# Designing an antibody Fv against shikimate kinase

Target, shikimate kinase from Gammaproteobacteria: MHSKIYVYMMIYLIGPMGSGKTTIGKILSSRLKYQFFDTDEAIKKKIGMSISSIFDKQGESGFRIIESQILEELSIKPKSIISTGGGIVLMKENRVIMKNGTCIYLKIDFDEQLKRLANSDDRPLVSKNSDGSIEKTNEAREPFFLDLADIVIDTSKLNENEVTQQIISSLKSKNEN

Starting Fv, numbered sequentially along each chain: VH: QVQLVQSGAEVKKPGSSVKVSCKASGGTFSSYFFSWVRQAPGQGLEWMGWILTDEGMANYAQKFQGRVIITADESSNTAYMELNSLKSEDTAVYYCAKGPPPGPGEPSSGSFSYFDIWGQGTMVTVSS VL: DIVLTQTPLSLPVSLGDQASISCRSSQSIIPILGNAYFHWYLQKPGQSPKLLIYKVSNRASGVPDRFSGSGSGTDFTLKISRVEAEDLGVYFCSQYHPLFGITFGAGTKLELK

Structure prediction before any mutation:
């Protein structure tokens, strides 16, 4: 009797902007010998435009369709870790796709999120958060993250190595069950 | 077989609005992209936008952004297209259309780029 | 915007002729999951458009095998091996671009000489 619990399938990193999905995804892919993809980078490469330009031309609804198409294209590539955009969970089709893999929710406290965004290329979004729109967005998405998550890691007080080690330990625990 | 039945012809004055209905029968309405396409007399086809019915999410061609509102009512299996601030050049036949469910190897969001089922068309005439 | 240029705009034929209609896209078609979203429709007088060919070369349900589509990149072709009376009407090409949406060619009228 061989255990088939260890999943060779897709790993999806989900969670709000600033939670470290891309950084953790790259480290994890090196440790697991998996391919690494970032949905926002894949969109930019395929369309040839920045995410903000796509929003300006197509609005959120147009962007969500492009995002879904990209997620499907990436999800057929075996042994992959996919860092997803924070809004990936809003489309039902995306949730169905990601349920077929292992979803890792990288959770972050709102205060820590703002600190990380203030020190990154996402500063324009923080500056445009004139009336708590980031906090409202987090609240609206949290139920989707929790419902999808196979593994939840609170990253607020952990460094990248500690987060990665918790992920690996959790993957081993699921595999042995 | 799915059928799309549209509301009747309308005559409108410039500056007014029109709302065309498209009722689906004999098939699945949910989780479908419905598109609106218009054709001015003697002219080609022009895509206006789509709606994904169970999400209520719509997207519009840039030309119509700000003037068109596409909605759906799942309880009545009906999609709607409202065009505001009508001009004489909006005189056209307005079609609703849908594509088939996604096949193997197609995006699971359905194929909204082509239309195998079309409504009969609704003539909208804009004249003063 | 993606412009589709059809040639010819008018194609007079006799029944039983071969017919060929070209459509050129202003930009290469972006594949999605390996599919090129380029399509052909026929509209007969007083009728709604009818899908003939989807994703370059796939015949829609009920479309006879005398219709075939081909092409890649920017250049696409619809062929009719033997024109029949029911084939007369206006043919439109269509494409989908993730950013710019759906556009149609201006049409090619297939008519009797």
């Amino acid at each position: 009797m061989h255990s088939k619990i260890y999943v060779y399938m897709m790993i999806y990193l989900i969670g709000p902007m600033g939670s470290g999905k891309t950084t953790i995804g790259k480290i994890l892919s090196s440790r697991l010998k998996y391919q690494f993809f970032d949905t926002d980078e894949a969109i930019k490469k395929k369309i040839g435009m920045s995410i903000s330009s796509i929003f300006d031309k197509q609005g959120e609804s147009g962007f969500r369709i492009i995002e879904s198409q990209i997620l499907e294209e990436l999800s057929i590539k075996p042994k992959s870790i996919i860092s997803t955009g924070g809004g990936i969970v809003l489309m039902k089709e995306n949730r169905v796709i990601m349920k077929n893999g292992t979803c890792i929710y990288l959770k972050i406290d709102f205060d820590e999120q703002l600190k990380r965004l203030a020190n990154s290329d996402d500063r324009p979004l923080v500056s445009k958060n004139s009336d708590g729109s980031i906090e409202k967005t987090n609240e609206a998405r949290e139920p989707f993250f929790l419902d999808l998550a196979d593994i939840v890691i609170d990253t607020s007080k952990l460094n990248e190595n500690e987060v990665t080690q918790q992920i690996i330990s959790s993957l081993k625990s699921k595999n042995e069950n | 077989q799915v059928q799309l039945v549209q509301s009747g012809a309308e005559v409108k004055k410039p500056g007014s609005s029109v709302k065309v209905s498209c009722k689906a029968s004999g098939g699945t309405f949910s989780s479908y992209f419905f598109s609106w396409v218009r054709q001015a007399p003697g002219q080609g086809l022009e895509w206006m936008g789509w709606i994904l019915t169970d999400e209520g999410m719509a997207n519009y061609a840039q030309k119509f952004q700000g003037r068109v509102i596409i909605t759906a009512d799942e309880s009545s299996n009906t999609a709607y297209m409202e065009l505001n601030s009508l001009k004489s050049e909006d005189t056209a036949v307005y079609y609703c259309a849908k594509g088939p469910p996604p096949g193997p190897g197609e995006p699971s969001s359905g194929s909204f780029s082509y239309f195998d089922i079309w409504g009969q068309g609704t003539m909208v005439t804009v004249s003063s | 915007d993606i412009v589709l240029t059809q040639t010819p705009l008018s194609l007079p034929v006799s029944l039983g002729d071969q017919a060929s209609i070209s459509c050129r896209s202003s930009q290469s078609i972006i594949p999605i999951l390996g599919n090129a979203y380029f399509h052909w429709y026929l509209q007969k007088p007083g009728q709604s458009p009818k899908l003939l060919i989807y994703k370059v070369s796939n015949r829609a349900s009920g479309v006879p095998d005398r219709f075939s589509g081909s092409g890649s990149g920017t250049d696409f072709t619809l062929k009719i091996s033997r024109v029949e009376a029911e084939d007369l009407g206006v043919y439109f090409c269509s494409q989908y671009h993730p950013l710019f949406g759906i556009t149609f060619g201006a049409g090619t009228k297939l008519e009797l000489k």

All structures here are predicted, and every binding outcome is computed from them rather than measured.

## The light-chain loops and CDR-H3

Is the VL Y96Q/F100N variant predicted to lose or gain affinity relative to the starting template?

Result: It loses a great deal of predicted affinity, and the template stays. In CDR-L3, VL Y96 hydrogen-bonds to target Q69, while VL F100 only grazes target Q58. With smaller amides replacing both rings, the Fv cannot be placed reliably on the target. One or both rings may support the loop's shape.

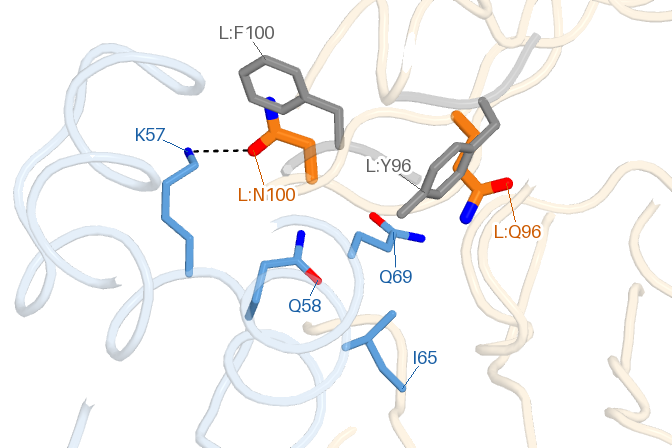
VL Y96Q/F100N beside target K57, Q58, I65 and Q69, with old side chains in gray, new ones in orange and target residues in blue. The close-ups each come from a single predicted structure, whose polar contacts are dashed; some don't hold up in repeat predictions, and the text doesn't count them.

Does VH G110L with VL L99V make this a better binder in the prediction?

Result: Yes, it does, and this variant becomes the template. VH G110 in CDR-H3 has no lasting contact, whereas leucine rests against target Q69. The shorter VL V99 gives up target I47 but keeps M49, I54, K57 and a backbone hydrogen bond to Q58. Nearby, VH P107 reaches target E72 and the VH S109 backbone bonds to target E93. Leucine may both add buried surface and steady the loop, though the two mutations cannot be credited separately.

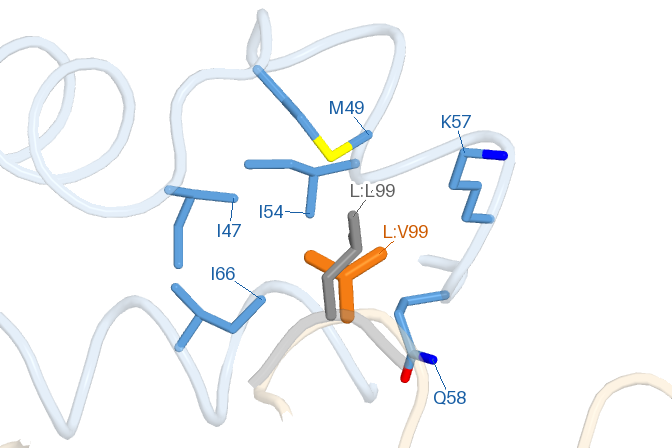
VL L99V among target I47, M49, I54, K57 and Q58.

Is the VH F112L/VL I30L variant expected to be a stronger binder than the template?

Result: Yes, stronger in the prediction, so both mutations are carried forward. VH F112 lies against target I65, which leucine only brushes, and VL residue 30 in CDR-L1 meets target K46 before and after. These contacts do not explain the gain. The surroundings may settle more closely, since VH M57 now reaches target I65, VL V99 reaches target I47, and the VH S109 backbone bonds to target Q69.

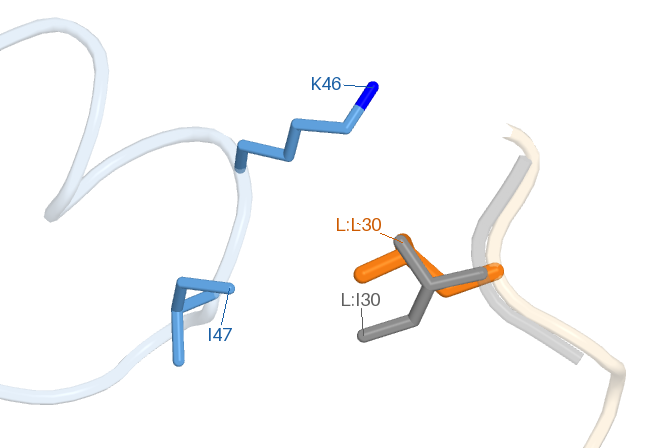
VL I30L next to target K46 and I47.

Would you expect VH S108G/S109Y with VL L33F to lose or gain affinity?

Result: Predicted affinity falls sharply, and the template is unchanged. VH G108 lacks the serine's hydrogen bond to target E93. VH Y109 spreads over target I65, S68, M91 and E93 but loses the backbone bond to Q69. VL F33 retains the leucine's contacts with target E72 and E73 and adds I76. The extra packing apparently cannot make up for lost polar bonds or a more flexible CDR-H3.

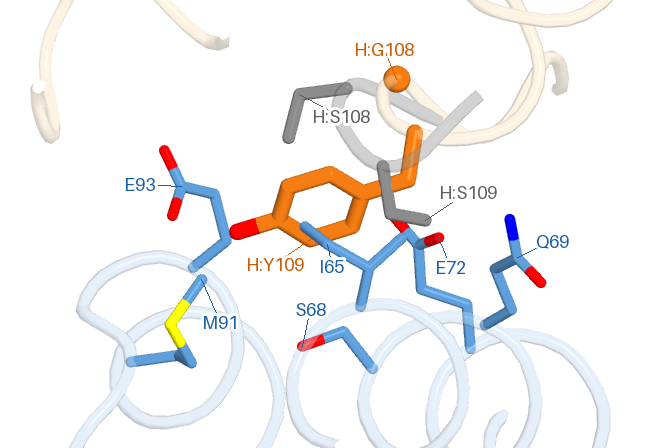
VH S108G/S109Y with target I65, S68, Q69, E72, M91 and E93.

## CDR-L3 and its neighbours

Does VH A58T with VL P98W/G101P improve predicted binding?

Result: Yes, it does, and all three mutations enter the template. VL P98 touches target I47 and I66, while tryptophan extends across K46, I47, Q69, I70 and E73. Its broad ring suits the isoleucines and the carbon stems of the polar side chains. VH T58 in CDR-H2 keeps the backbone bond to target S61, and VL residue 101 stays out of contact. VH S109 now bonds to target Q69 through its side chain, while VH L110 leaves Q69. Tryptophan is the likeliest contributor, although it is not tested alone.

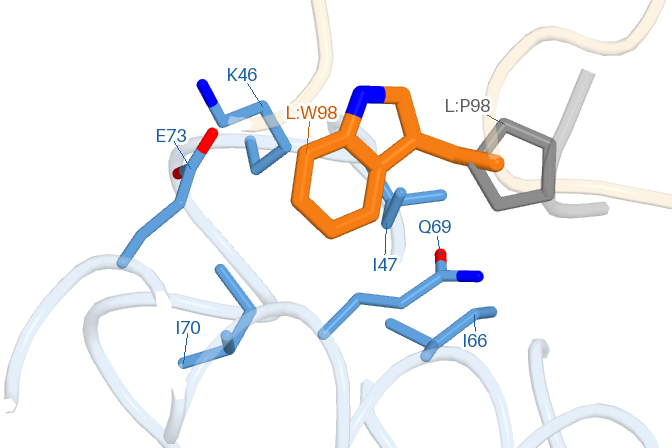
VL P98W with target K46, I47, I66, Q69, I70 and E73.

Is the VH P107L/VL W98P variant predicted to bind more strongly than the template?

Result: No, far more weakly, so it is set aside. VL P98 retreats to target I47 and I66, giving up the ring's wider coverage. VH P107 rests on target E72, but leucine only skims it and S68. Backbone bonds from VH S108 to target E93 and from VL F100 to target Q58 also disappear. Both loops seem to suffer, despite renewed contact between CDR-L1 and target K46.

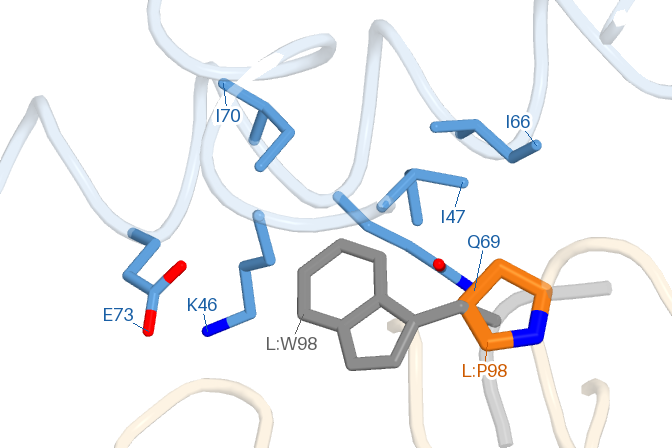
VL W98P beside target K46, I47, I66, Q69, I70 and E73.

Is affinity predicted to rise or fall with VH Y32N and VL A36S/V99L?

Result: Neither gain nor loss is predicted, and the template is retained. VH residue 32 and VL residue 36 make no sustained target contact in either form. VL L99 lies against target I47 and Q58 just as valine does, so either aliphatic side chain appears acceptable here. VH S109 slips off target I65 without evident cost.

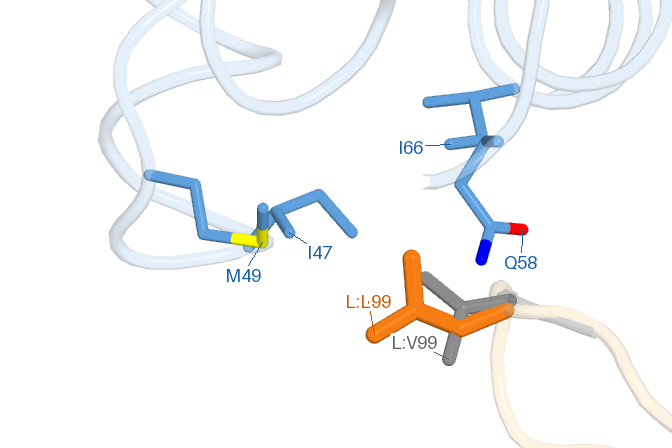
VL V99L near target I47, M49, Q58 and I66.

Does VH T58S/N59R with VL F100V give a better predicted binder?

Result: No, a much worse one, which is not kept. In the template, the VH T58 backbone bonds to target S61, and VH N59 bonds to S61 and the Q58 backbone. VL F100 covers target G62 and I65 while its backbone bonds to Q58. The variant yields no trustworthy binding mode. Arginine may be too long for the asparagine's site, and valine too small to replace the ring, but their effects cannot be separated.

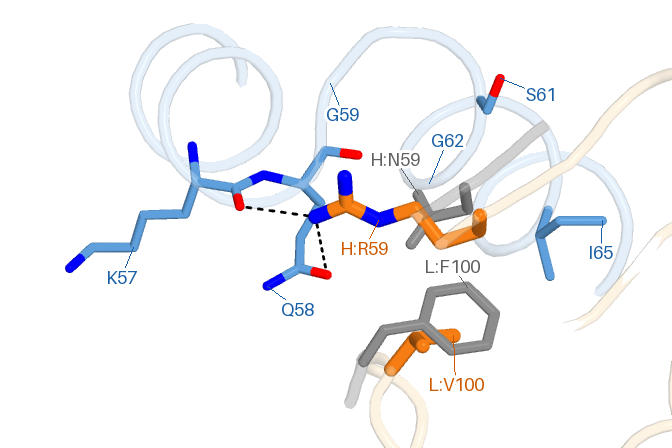
VH N59R and VL F100V with target Q58, S61, G62 and I65.

Is the VH S108N/VL W98D variant a stronger binder than the template, as modelled?

Result: No, it is predicted to be weaker, and the template stands. VL D98 forms a salt bridge with target K46 and a hydrogen bond to Q69, but abandons I70 and E73. VH N108 bonds to target E72 as well as the serine's partner, E93. Meanwhile, VL I32 leaves target Q69 and VL L33 loses its backbone bond to target E73. New polar bonds must repay the cost of shedding water, and here they probably fail to replace the ring's packing.

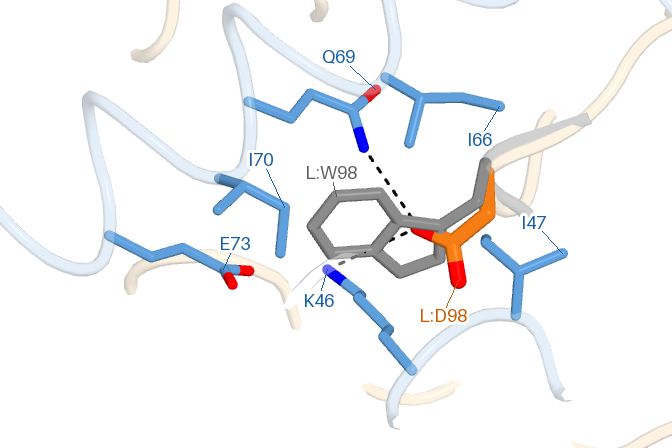
VL W98D with target K46, I47, Q69, I70 and E73.

Should VL Y96N/W98K lose or gain predicted affinity?

Result: It loses heavily in the prediction and is dropped. In the template, VL Y96 both leans on and hydrogen-bonds to target Q69, and VL W98 covers the adjoining patch. Without these rings, no dependable complex emerges. Asparagine may be too short to reach Q69, and lysine could put a positive charge near target K46. Both substitutions tried at VL Y96 coincide with an unreliable complex, though each has a partner mutation.

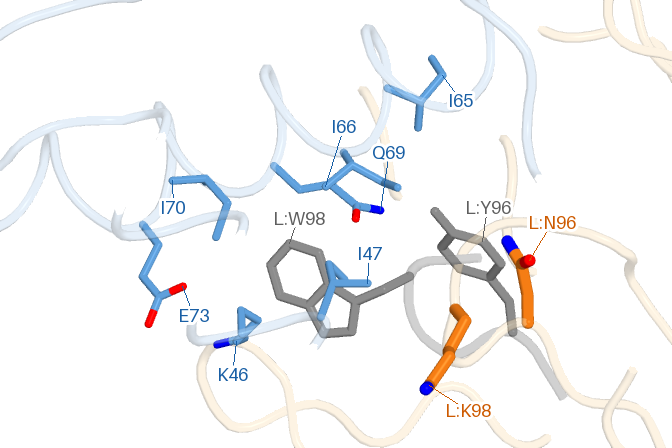
VL Y96N/W98K near target K46, I47, Q69, I70 and E73.

Does VL I29V/W98P make the Fv a better binder in the model?

Result: No, predicted binding is worse, so the template remains. VL residue 29 has no regular target contact as isoleucine or valine. VL P98 again reaches only target I47 and I66, and VL F100 loses target Q58, G62 and I65. With such a mild partner mutation, this is the clearest suggestion that tryptophan matters, perhaps also by positioning the rest of CDR-L3.

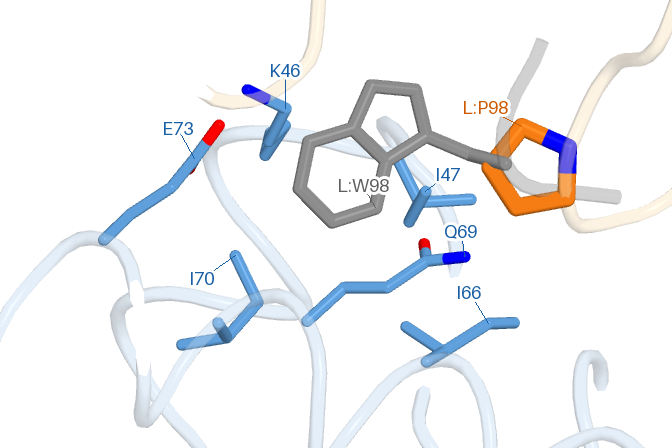
VL W98P alongside target K46, I47, I66, Q69, I70 and E73.

## The heavy-chain loops and CDR-L3

Is the VH T58Q/P107F variant expected to bind more tightly than the template?

Result: No, it is expected to bind more weakly and is not adopted. VH Q58 preserves the backbone bond to target S61. VH F107 sits against target E93 instead of E72, and VH S108 loses its backbone bond to E93, although VH L110 regains target Q69. That bond also vanishes in the P107L variant, suggesting that proline holds CDR-H3 in a useful shape.

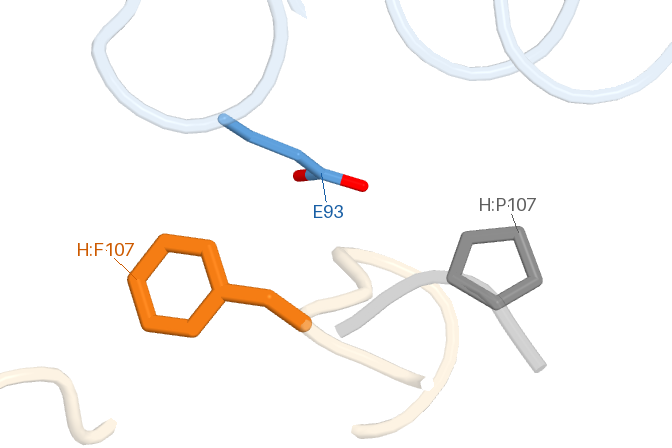
VH P107F near target E93, with the old binder laid onto the new pose.

Does the prediction show affinity lost or gained for VH F29S with VL W98P/V99L?

Result: It shows a large loss, leaving the template in place. VL P98 touches only target I66, and VL F100 again lets go of target Q58, G62 and I65. VL L99 extends to target M49 and K57, apparently without compensating. VH residue 29 makes no lasting target contact in either form, but replacing its ring with serine might loosen CDR-H1 and deepen the loss.

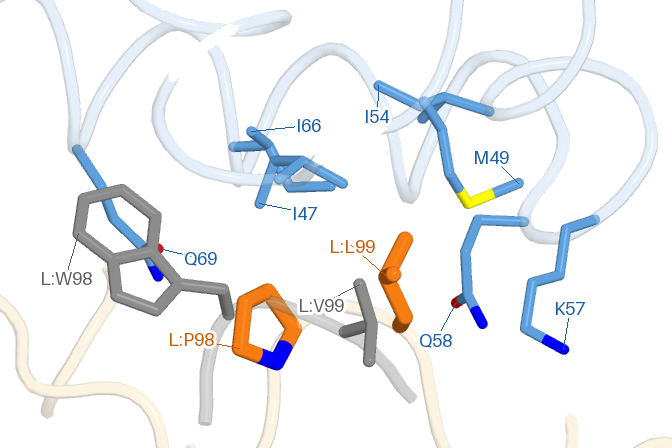
VL W98P/V99L among target I47, M49, K57, Q58, I66 and Q69.

Does VH N59T with VL W98H make for better predicted binding?

Result: No, far worse, and the template is kept. VL H98 holds target K46 and I47 and hydrogen-bonds to Q69, but its smaller ring misses I70 and E73. VH T59 trades the asparagine's bonds with target Q58 and S61 for a bond to the G62 backbone. Reduced coverage and the altered CDR-H2 bonding may both contribute.

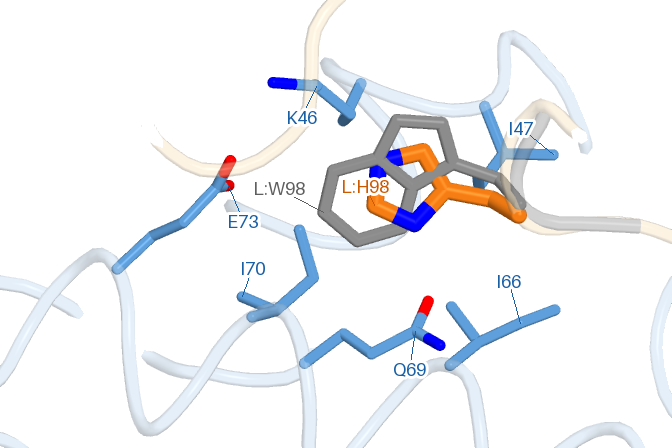
VL W98H with target K46, I47, Q69, I70 and E73.

## What this target wants from a binder

The best design overall carries VH A58T/G110L/F112L and VL I30L/P98W/L99V/G101P. Its modelled interface is confident, and its predicted binding is far better than that of the starting Fv.

Final sequence: VH: QVQLVQSGAEVKKPGSSVKVSCKASGGTFSSYFFSWVRQAPGQGLEWMGWILTDEGMTNYAQKFQGRVIITADESSNTAYMELNSLKSEDTAVYYCAKGPPPGPGEPSSLSLSYFDIWGQGTMVTVSS VL: DIVLTQTPLSLPVSLGDQASISCRSSQSILPILGNAYFHWYLQKPGQSPKLLIYKVSNRASGVPDRFSGSGSGTDFTLKISRVEAEDLGVYFCSQYHWVFPITFGAGTKLELK

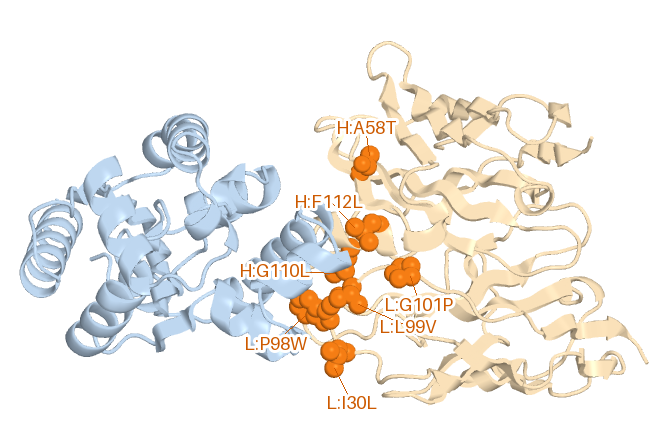
The whole final complex, with the target pale blue, the binder pale orange and side chains that differ from the start as orange spheres.

The predictions favor broad packing on this mostly helical face, with well-placed hydrogen bonds around it. CDR-L3 appears central: tryptophan at VL 98 spans target K46, I47, Q69, I70 and E73, and tyrosine at VL 96 bonds to target Q69. Phenylalanine at VL 100 covers target G62 and I65, while VL 99 accepts valine or leucine. VH F33, W50 and L112 add hydrophobic contact with target I65, and VL L33 meets target E72 and E73.

For the polar contacts, the predictions favor compact side chains: asparagine at VH 59 for target Q58 and S61, serine at VH 108 for target E93, and serine at VH 109 for target Q69. Proline at VH 107 probably helps present those serines.

They disfavor replacing the CDR-L3 aromatics with smaller or charged residues, adding bulk at VH 107 or 109, and exchanging VH N59, even when new contacts appear. Because every variant combines mutations, each of these single-position preferences remains an inference.